Designing a nanobody against a SnoaL-like domain-containing protein

The target was a SnoaL-like domain-containing protein from Actinomycetes: MTGVATDRAAMTGLWDAWTEMWNGATGLAGKIVTEDFRIAFGTRIPAADAIRGPRDLAAFVDGFRAGYEALVYRTDIGPAVDGGLVACRWVADFTKAGVERRTGGIDMLRVEDGAGGPRIAEVWSLTGTRSL

The starting nanobody, numbered sequentially rather than by an antibody scheme, was: QVQLVESGGGLVQAGGSLRLSCAASGFTDNNYLVWWYRQAPGKEREWVAAIFMASGRSWYADSVKGRFTISRDNAKNTVYLQMNSLKPEDTAVYYCNVNEFVDLMIVRDYWGQGTQVTVSA

Co-folded model of the target and the binder:
């Protein structure tokens, strides 16, 4: 059996769950990322650089979201899937200090096979500086 | 203008305690991470604890878990590091660092000038 981790439907499903996790369903982290999961942003964030696995990730996302009144991520373009790589342009609407804003970015996910099926092992996440 | 002022450093015997403070000013909301870093002579600067000001969620390096506690007082925009069971290897300059989230993961970075902690054997 080969190519199971490259199933486009499974990869799109992981992208959708990744989005819902960032939208507050942080309990999903244990189902969608590997135990040695790591993430890097385009800006050095030591708390994010220290993330290993789903518990660290969920804690970071919960803490981060508490700084916003209305933060919603959604898919804009993609996902593009090639083997175990998933790349997608997202947009986010949020309110900060009473001001509504919109920003976009691109995430690239590297997926591995594991116990219980494919899981996200690494993410590179770039938030753009262009206000939308 | 953002300012970070550390205080509370000093000389203490091994097994003793110290409480560091980081007073932060110039922020308009609580959407920022506060870190304590330390740097011993001849070593790289390393993080020891962090807290999100908005949520109070906190993280610790393995070397200090169970001995150090980070906490906040949002009314004073101040973060505390309670250091218990201090060891000579905790001797370092301790720095307060802030990551301010401007637009999601676009971050501004600020550092205090540090406070010396010396733990005698």
């Amino acid at each position: 059996m080969t190519g199971v981790a490259t199933d486009r439907a499974a990869m799109t499903g992981l992208w959708d769950a990744w989005t819902e996790m960032w939208n507050g369903a942080t309990g999903l982290a244990g189902k969608i990322v590997t135990e040695d999961f790591r993430i890097a942003f385009g800006t050095r964030i030591p708390a994010a650089d220290a993330i290993r696995g789903p518990r660290d990730l969920a804690a970071f996302v919960d803490g981060f979201r508490a700084g916003y009144e209305a933060l919603v991520y959604r898919t804009d373009i993609g996902p593009a899937v090639d083997g175990g790589l998933v790349a997608c342009r997202w947009v986010a609407d949020f309110t900060k200090a009473g001001v509504e804003r919109r920003t976009g970015g691109i995430d690239m996910l590297r997926v591995e096979d594991g116990a219980g099926g494919p899981r996200i092992a690494e993410v590179w996440s770039l938030t753009g500086t262009r206000s939308l | 203008q953002v300012q970070l002022v550390e205080s509370g450093g000093g000389l203490v015997q091994a097994g003793g305690s110290l409480r560091l403070s980081c007073a932060a000013s110039g922020f308009t909301d609580n959407n920022y991470l506060v870190w304590w870093y330390r740097q011993a002579p001849g070593k790289e600067r390393e993080w020891v604890a962090a807290i999100f000001m908005a949520s109070g969620r906190s993280w610790y390096a393995d070397s200090v878990k169970g001995r150090f506690t980070i906490s906040r007082d949002n009314a004073k925009n101040t973060v505390y590091l309670q250091m218990n069971s201090l060891k000579p290897e905790d001797t370092a300059v301790y720095y307060c660092n802030v990551n301010e989230f401007v637009d999601l993961m676009i971050v501004r970075d600020y550092w205090g000038q540090g406070t010396q902690v010396t733990v005698s054997a």

All structures and binding outcomes described here were computed, not measured.

The first design made the substitution p.Val107Ala in the binder's CDR3, where valine rested against target Thr43 and Ile45. The target was predicted to be bound far worse than by the starting nanobody. No reliable pose emerged, but alanine was probably too short to cover that patch. The starting nanobody remained the current lead.

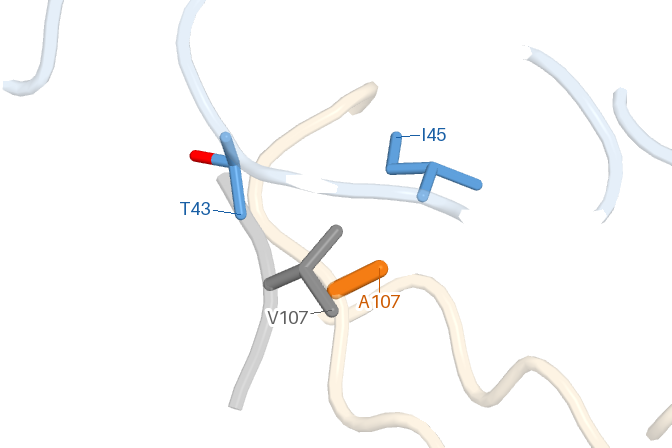
p.Val107Ala beside target Thr43 and Ile45, with the old side chain gray, the new one orange and target residues blue. Here and below, any dashes link polar atoms that lie close in one sampled model; some don't hold up in repeat predictions, and the text doesn't count them.

The next design combined p.Asn31Gln, p.Phe52Ala, p.Ala54Ile and p.Val102Gln. Binder Asn31 had touched target Gly67 and Tyr68, Phe52 had covered target Phe60, Gly63 and Phe64, Ala54 had met target Ala66, and Val102 had made a backbone hydrogen bond to target Lys96. In silico, affinity declined steeply relative to the current lead. The complex could not be modelled with confidence. Losing the aromatic ring was a plausible cause, though no substitution could be singled out.

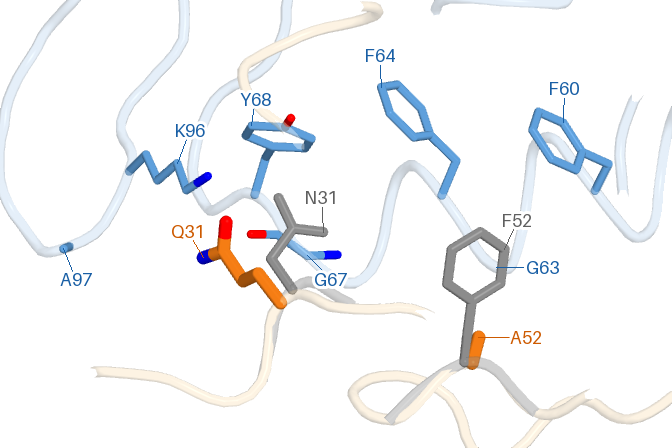
p.Asn31Gln and p.Phe52Ala laid onto the earlier pose, near target Phe60, Phe64 and Tyr68.

Another design joined p.Ala54Asp, p.Met105Leu, p.Ile106Gly and p.Val107Thr. Binder Met105 had nestled among target Trp22, Phe41, Ile45, Phe60 and Phe64, and Ile106 against target Thr127 and Thr129, with Ala54 and Val107 placed as before. The computed verdict was strongly detrimental. There was no dependable pose to inspect, but together these changes may have removed too much nonpolar packing.

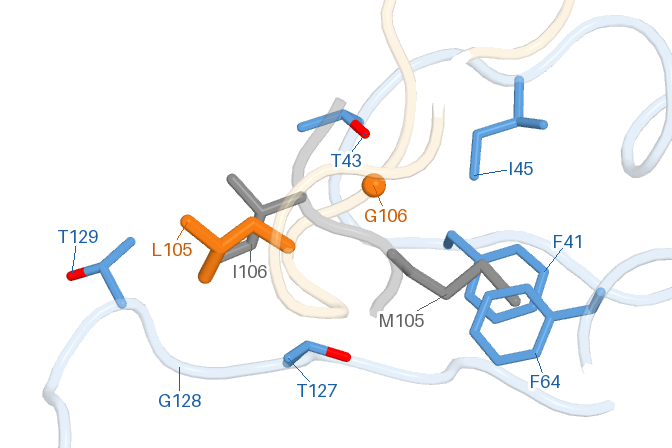
p.Met105Leu and p.Ile106Gly near target Phe41, Ile45, Phe64, Thr127 and Thr129.

In CDR1, p.Leu33Trp replaced a leucine that only grazed target Ile45 and Ala47. Against the current lead, it was predicted to leave a much poorer binder. Tryptophan reached target Phe60 and Gly63, while binder Phe52 traded target Phe60 and Phe64 for Gly67, and binder Asn31 lost its hydrogen bond to target Tyr68. The large ring seemed to displace a well-seated neighbour.

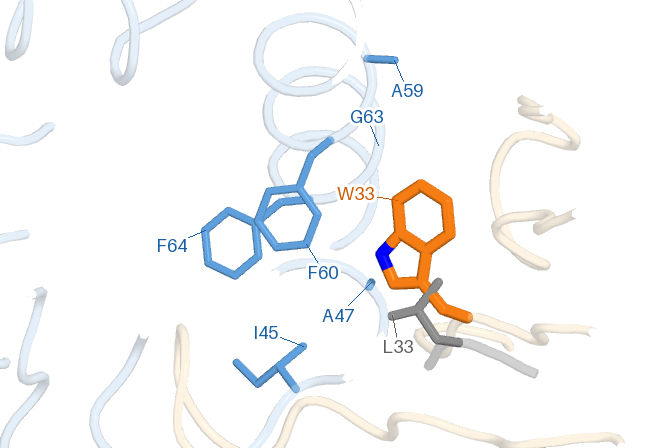
p.Leu33Trp near target Ile45, Ala47, Phe60 and Gly63.

The substitution p.Leu104Tyr changed a CDR3 leucine surrounded by target Phe64, Tyr68, Trp90, Phe94, Thr103 and Thr127. This design was expected to lose much of its affinity. Its placement on the target was uncertain, but the largely aromatic pocket probably could not accommodate a longer, rigid side chain with a polar tip.

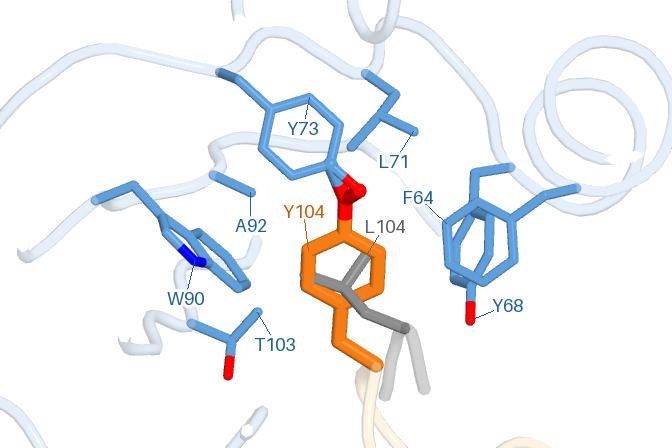
p.Leu104Tyr among target Phe64, Tyr68, Trp90 and Thr103.

Nearby, p.Phe101Thr replaced a binder residue that lay against target Ile45 and Phe64 and made a backbone hydrogen bond to Lys96. The predicted effect on binding was strongly negative. No convincing complex was found. Small, polar threonine presumably could not replace the ring's broad hydrophobic surface.

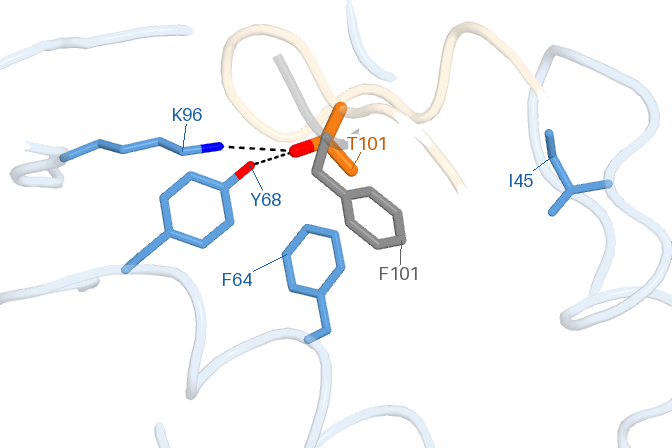
p.Phe101Thr near target Ile45, Phe64, Tyr68 and Lys96.

With p.Asn31Tyr, tyrosine replaced the CDR1 asparagine that touched target Gly67 and hydrogen-bonded to Tyr68. Following this substitution, the target was predicted to be bound far worse than by the current lead. Tyrosine leaned on target Lys96 instead, while binder Phe52 and Arg57 lost contact with target Phe60 and Ala59, respectively. Its bulk may have shifted the way CDR2 sat.

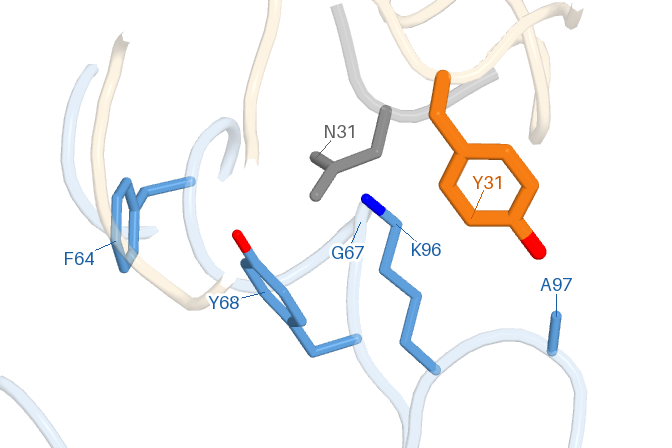
p.Asn31Tyr near target Gly67, Tyr68 and Lys96.

The design carrying p.Trp35Gln changed a binder tryptophan lying against target Pro46 and Ala47. Its computed affinity improved, and it became the current lead. Glutamine kept both contacts and hydrogen-bonded to the backbone of target Ala47. Binder Trp47 also reached that alanine, binder Arg57 met target Asp62, and binder Asn31 bonded to the backbone of target Gly67. A slimmer, polar side chain probably let the surfaces settle closer.

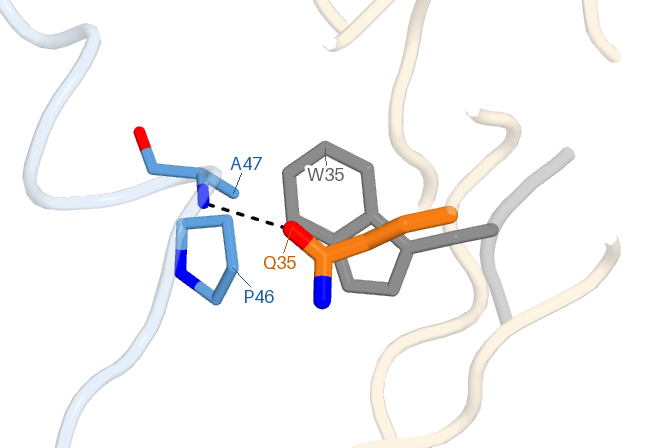
p.Trp35Gln beside target Pro46 and Ala47.

In CDR2, p.Ala54Leu enlarged the residue touching target Ala66. The modelled verdict was beneficial, and the substitution was carried forward. Leucine still met Ala66, and binder Trp59 gained contact with target Asp56 and Ala59, although binder Asn31 lost its bond to target Gly67. Fuller packing along this target helix was the likely benefit.

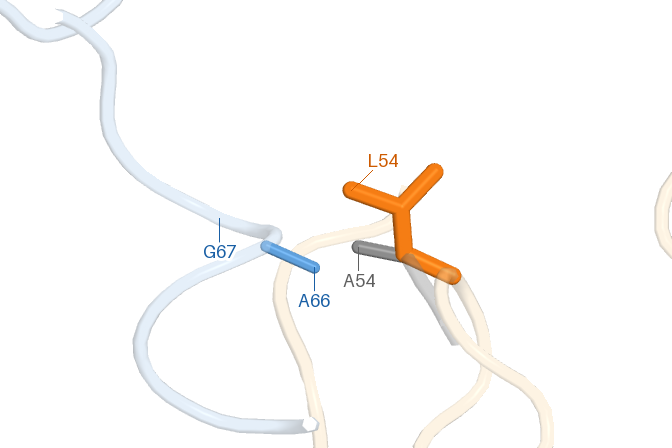
p.Ala54Leu beside target Ala66 and Gly67.

Next came p.Asn31His, at a binder asparagine that now just rested on target Gly67. It was predicted to leave binding essentially unchanged, and the current lead stayed. Histidine touched target Gly67, Tyr68 and Lys96 and hydrogen-bonded to Lys96 and the Phe64 backbone. However, binder Val102 lost its backbone bond to Lys96, so gains and losses may have cancelled.

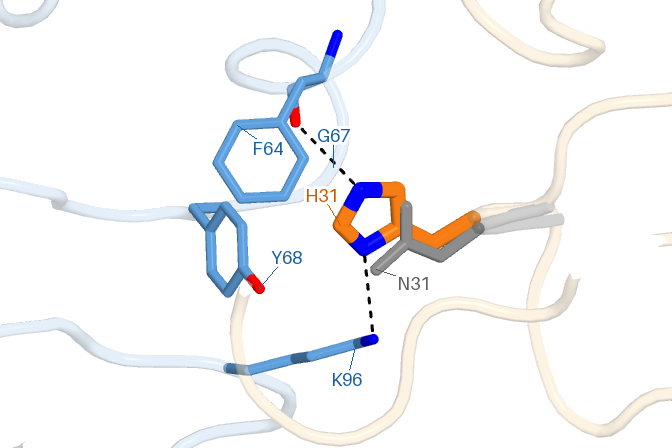
p.Asn31His near target Phe64, Gly67, Tyr68 and Lys96.

The substitution p.Ser55Tyr replaced a CDR2 serine that lightly brushed target Gly63 and Ala66. This design was expected to lose affinity and was set aside. Tyrosine lay against target Asp62, Gly63 and Ala66, so the contacts alone did not explain the decline.

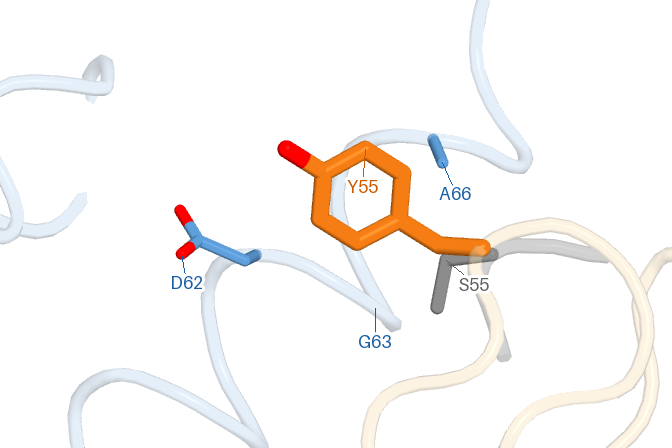
p.Ser55Tyr beside target Asp62, Gly63 and Ala66.

A combined design introduced p.Asn31His, p.Phe52Trp, p.Val102Ile and p.Asp109Glu. Binder Asn31 had touched target Gly67, Phe52 had covered target Phe60, Gly63 and Phe64, Val102 had bonded to target Lys96, and Asp109 had lacked a steady partner. The predicted effect on binding was positive, making this the current lead.

Binder Trp52 kept the old ring's contacts and hydrogen-bonded to the backbone of target Phe60. His31 again bonded to target Phe64 and Lys96, while Ile102 scarcely reached that lysine. Glu109 formed a salt bridge with target Arg44, which also gained a hydrogen bond with binder Tyr37. Tryptophan's ring NH and glutamate's longer reach offered plausible explanations, but neither was tested alone, and histidine by itself had been neutral.

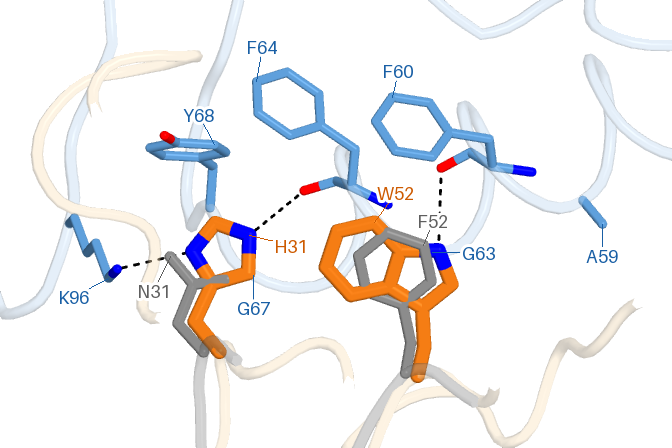
p.Phe52Trp and p.Asn31His near target Phe60, Phe64, Tyr68 and Lys96.

In CDR3, p.Asp103Pro replaced an aspartate that touched target Phe94 and formed a salt bridge with target Arg101. The target was predicted to be bound about as well as by the current lead, which was retained. Proline kept the Phe94 contact, and binder Met105 reached target Thr127, though some packing elsewhere was lost. The salt bridge appeared dispensable, perhaps because a stiffer loop compensated.

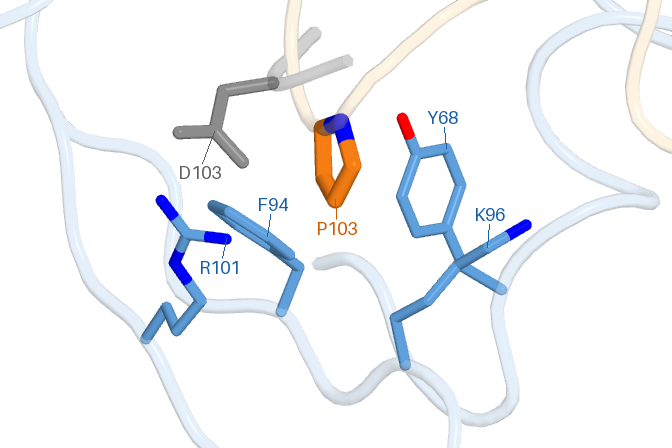
p.Asp103Pro near target Phe94 and Arg101.

The design with p.Leu104Ile altered the binder leucine in the pocket lined by target Phe64, Tyr68, Trp90 and Phe94. In silico, its affinity was on par with the current lead, and it was not adopted. Isoleucine kept the pocket contacts, added target Ala92, and made its backbone hydrogen bond to target Thr127 instead of Tyr68. Unlike tyrosine, it probably fitted because it matched leucine's size and aliphatic character.

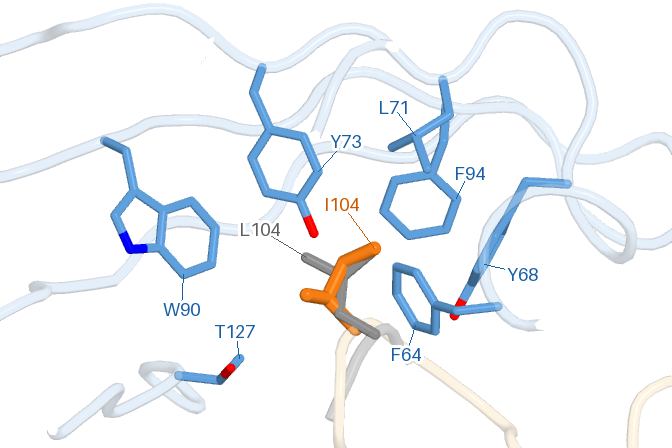
p.Leu104Ile among target Phe64, Tyr68, Trp90, Phe94 and Thr127.

Another design restored starting residues through p.His31Asn, p.Trp52Phe, p.Leu54Ala and p.Glu109Asp. Binder His31 had bonded to target Phe64 and Lys96, Trp52 to target Phe60, and Glu109 to target Arg44, while Leu54 had touched target Ala66. The computed verdict was detrimental, so the current lead stood. Much of the packing survived, but those hydrogen bonds and the salt bridge vanished, suggesting that the replaced residues had helped as a group.

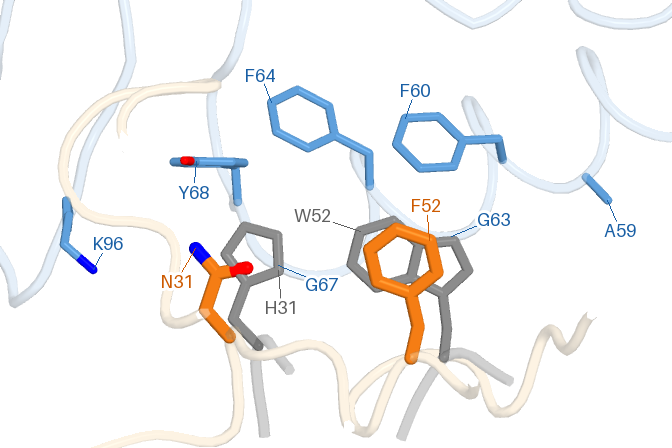
p.His31Asn and p.Trp52Phe near target Phe60, Phe64, Gly67 and Lys96.

The substitution p.Ser58Phe changed a CDR2 serine that hardly reached target Ala59. It was predicted to leave an equally good binder and was not kept. Phenylalanine likewise only skimmed Ala59, and a little packing was lost elsewhere. The position probably lay too far out for a ring to help.

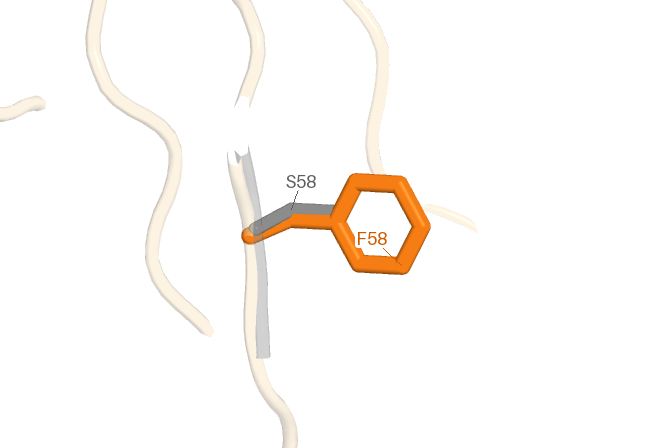
p.Ser58Phe, with no target residue close enough to be drawn.

The best design overall carried p.Asn31His, p.Trp35Gln, p.Phe52Trp, p.Ala54Leu, p.Val102Ile and p.Asp109Glu. It had a confidently modelled interface and was predicted to bind far better than the starting nanobody.

Its sequence was: QVQLVESGGGLVQAGGSLRLSCAASGFTDNHYLVQWYRQAPGKEREWVAAIWMLSGRSWYADSVKGRFTISRDNAKNTVYLQMNSLKPEDTAVYYCNVNEFIDLMIVREYWGQGTQVTVSA

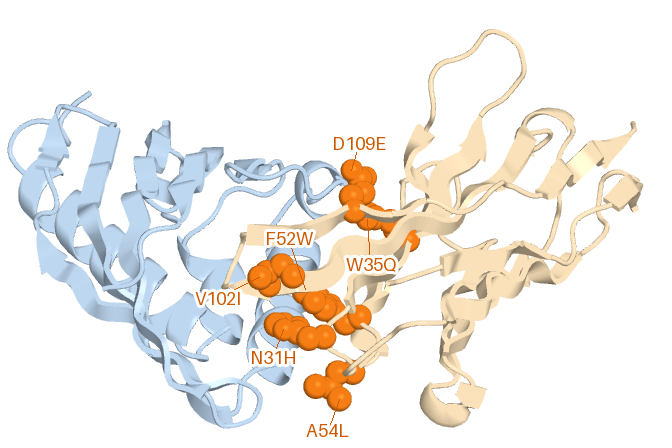
The whole final complex, with the target pale blue, the binder pale orange and side chains that differ from the start as orange spheres.

For this target, the predictions favored a hydrophobic CDR3 set against a largely aromatic surface: a ring at binder position 101, leucine or isoleucine at 104, and valine rather than alanine at 107. Binder Met105 and Ile106 added to that packing, though neither was changed alone. Around this core, they favored glutamine at 35, bonding to the target backbone, and leucine at 54, lying on the target helix. Tryptophan at 52 and glutamate at 109, facing target Phe60 and Arg44, were favored as part of a set with binder His31 and Ile102. Position 103 tolerated proline, and 58 tolerated phenylalanine.

The predictions disfavored trimming the hydrophobic CDR3 side chains, or placing tryptophan at binder position 33 or tyrosine at 31, 55 or 104. On the whole, they favored keeping the hydrophobic core intact and adding well-placed hydrogen bonds and modest packing around it.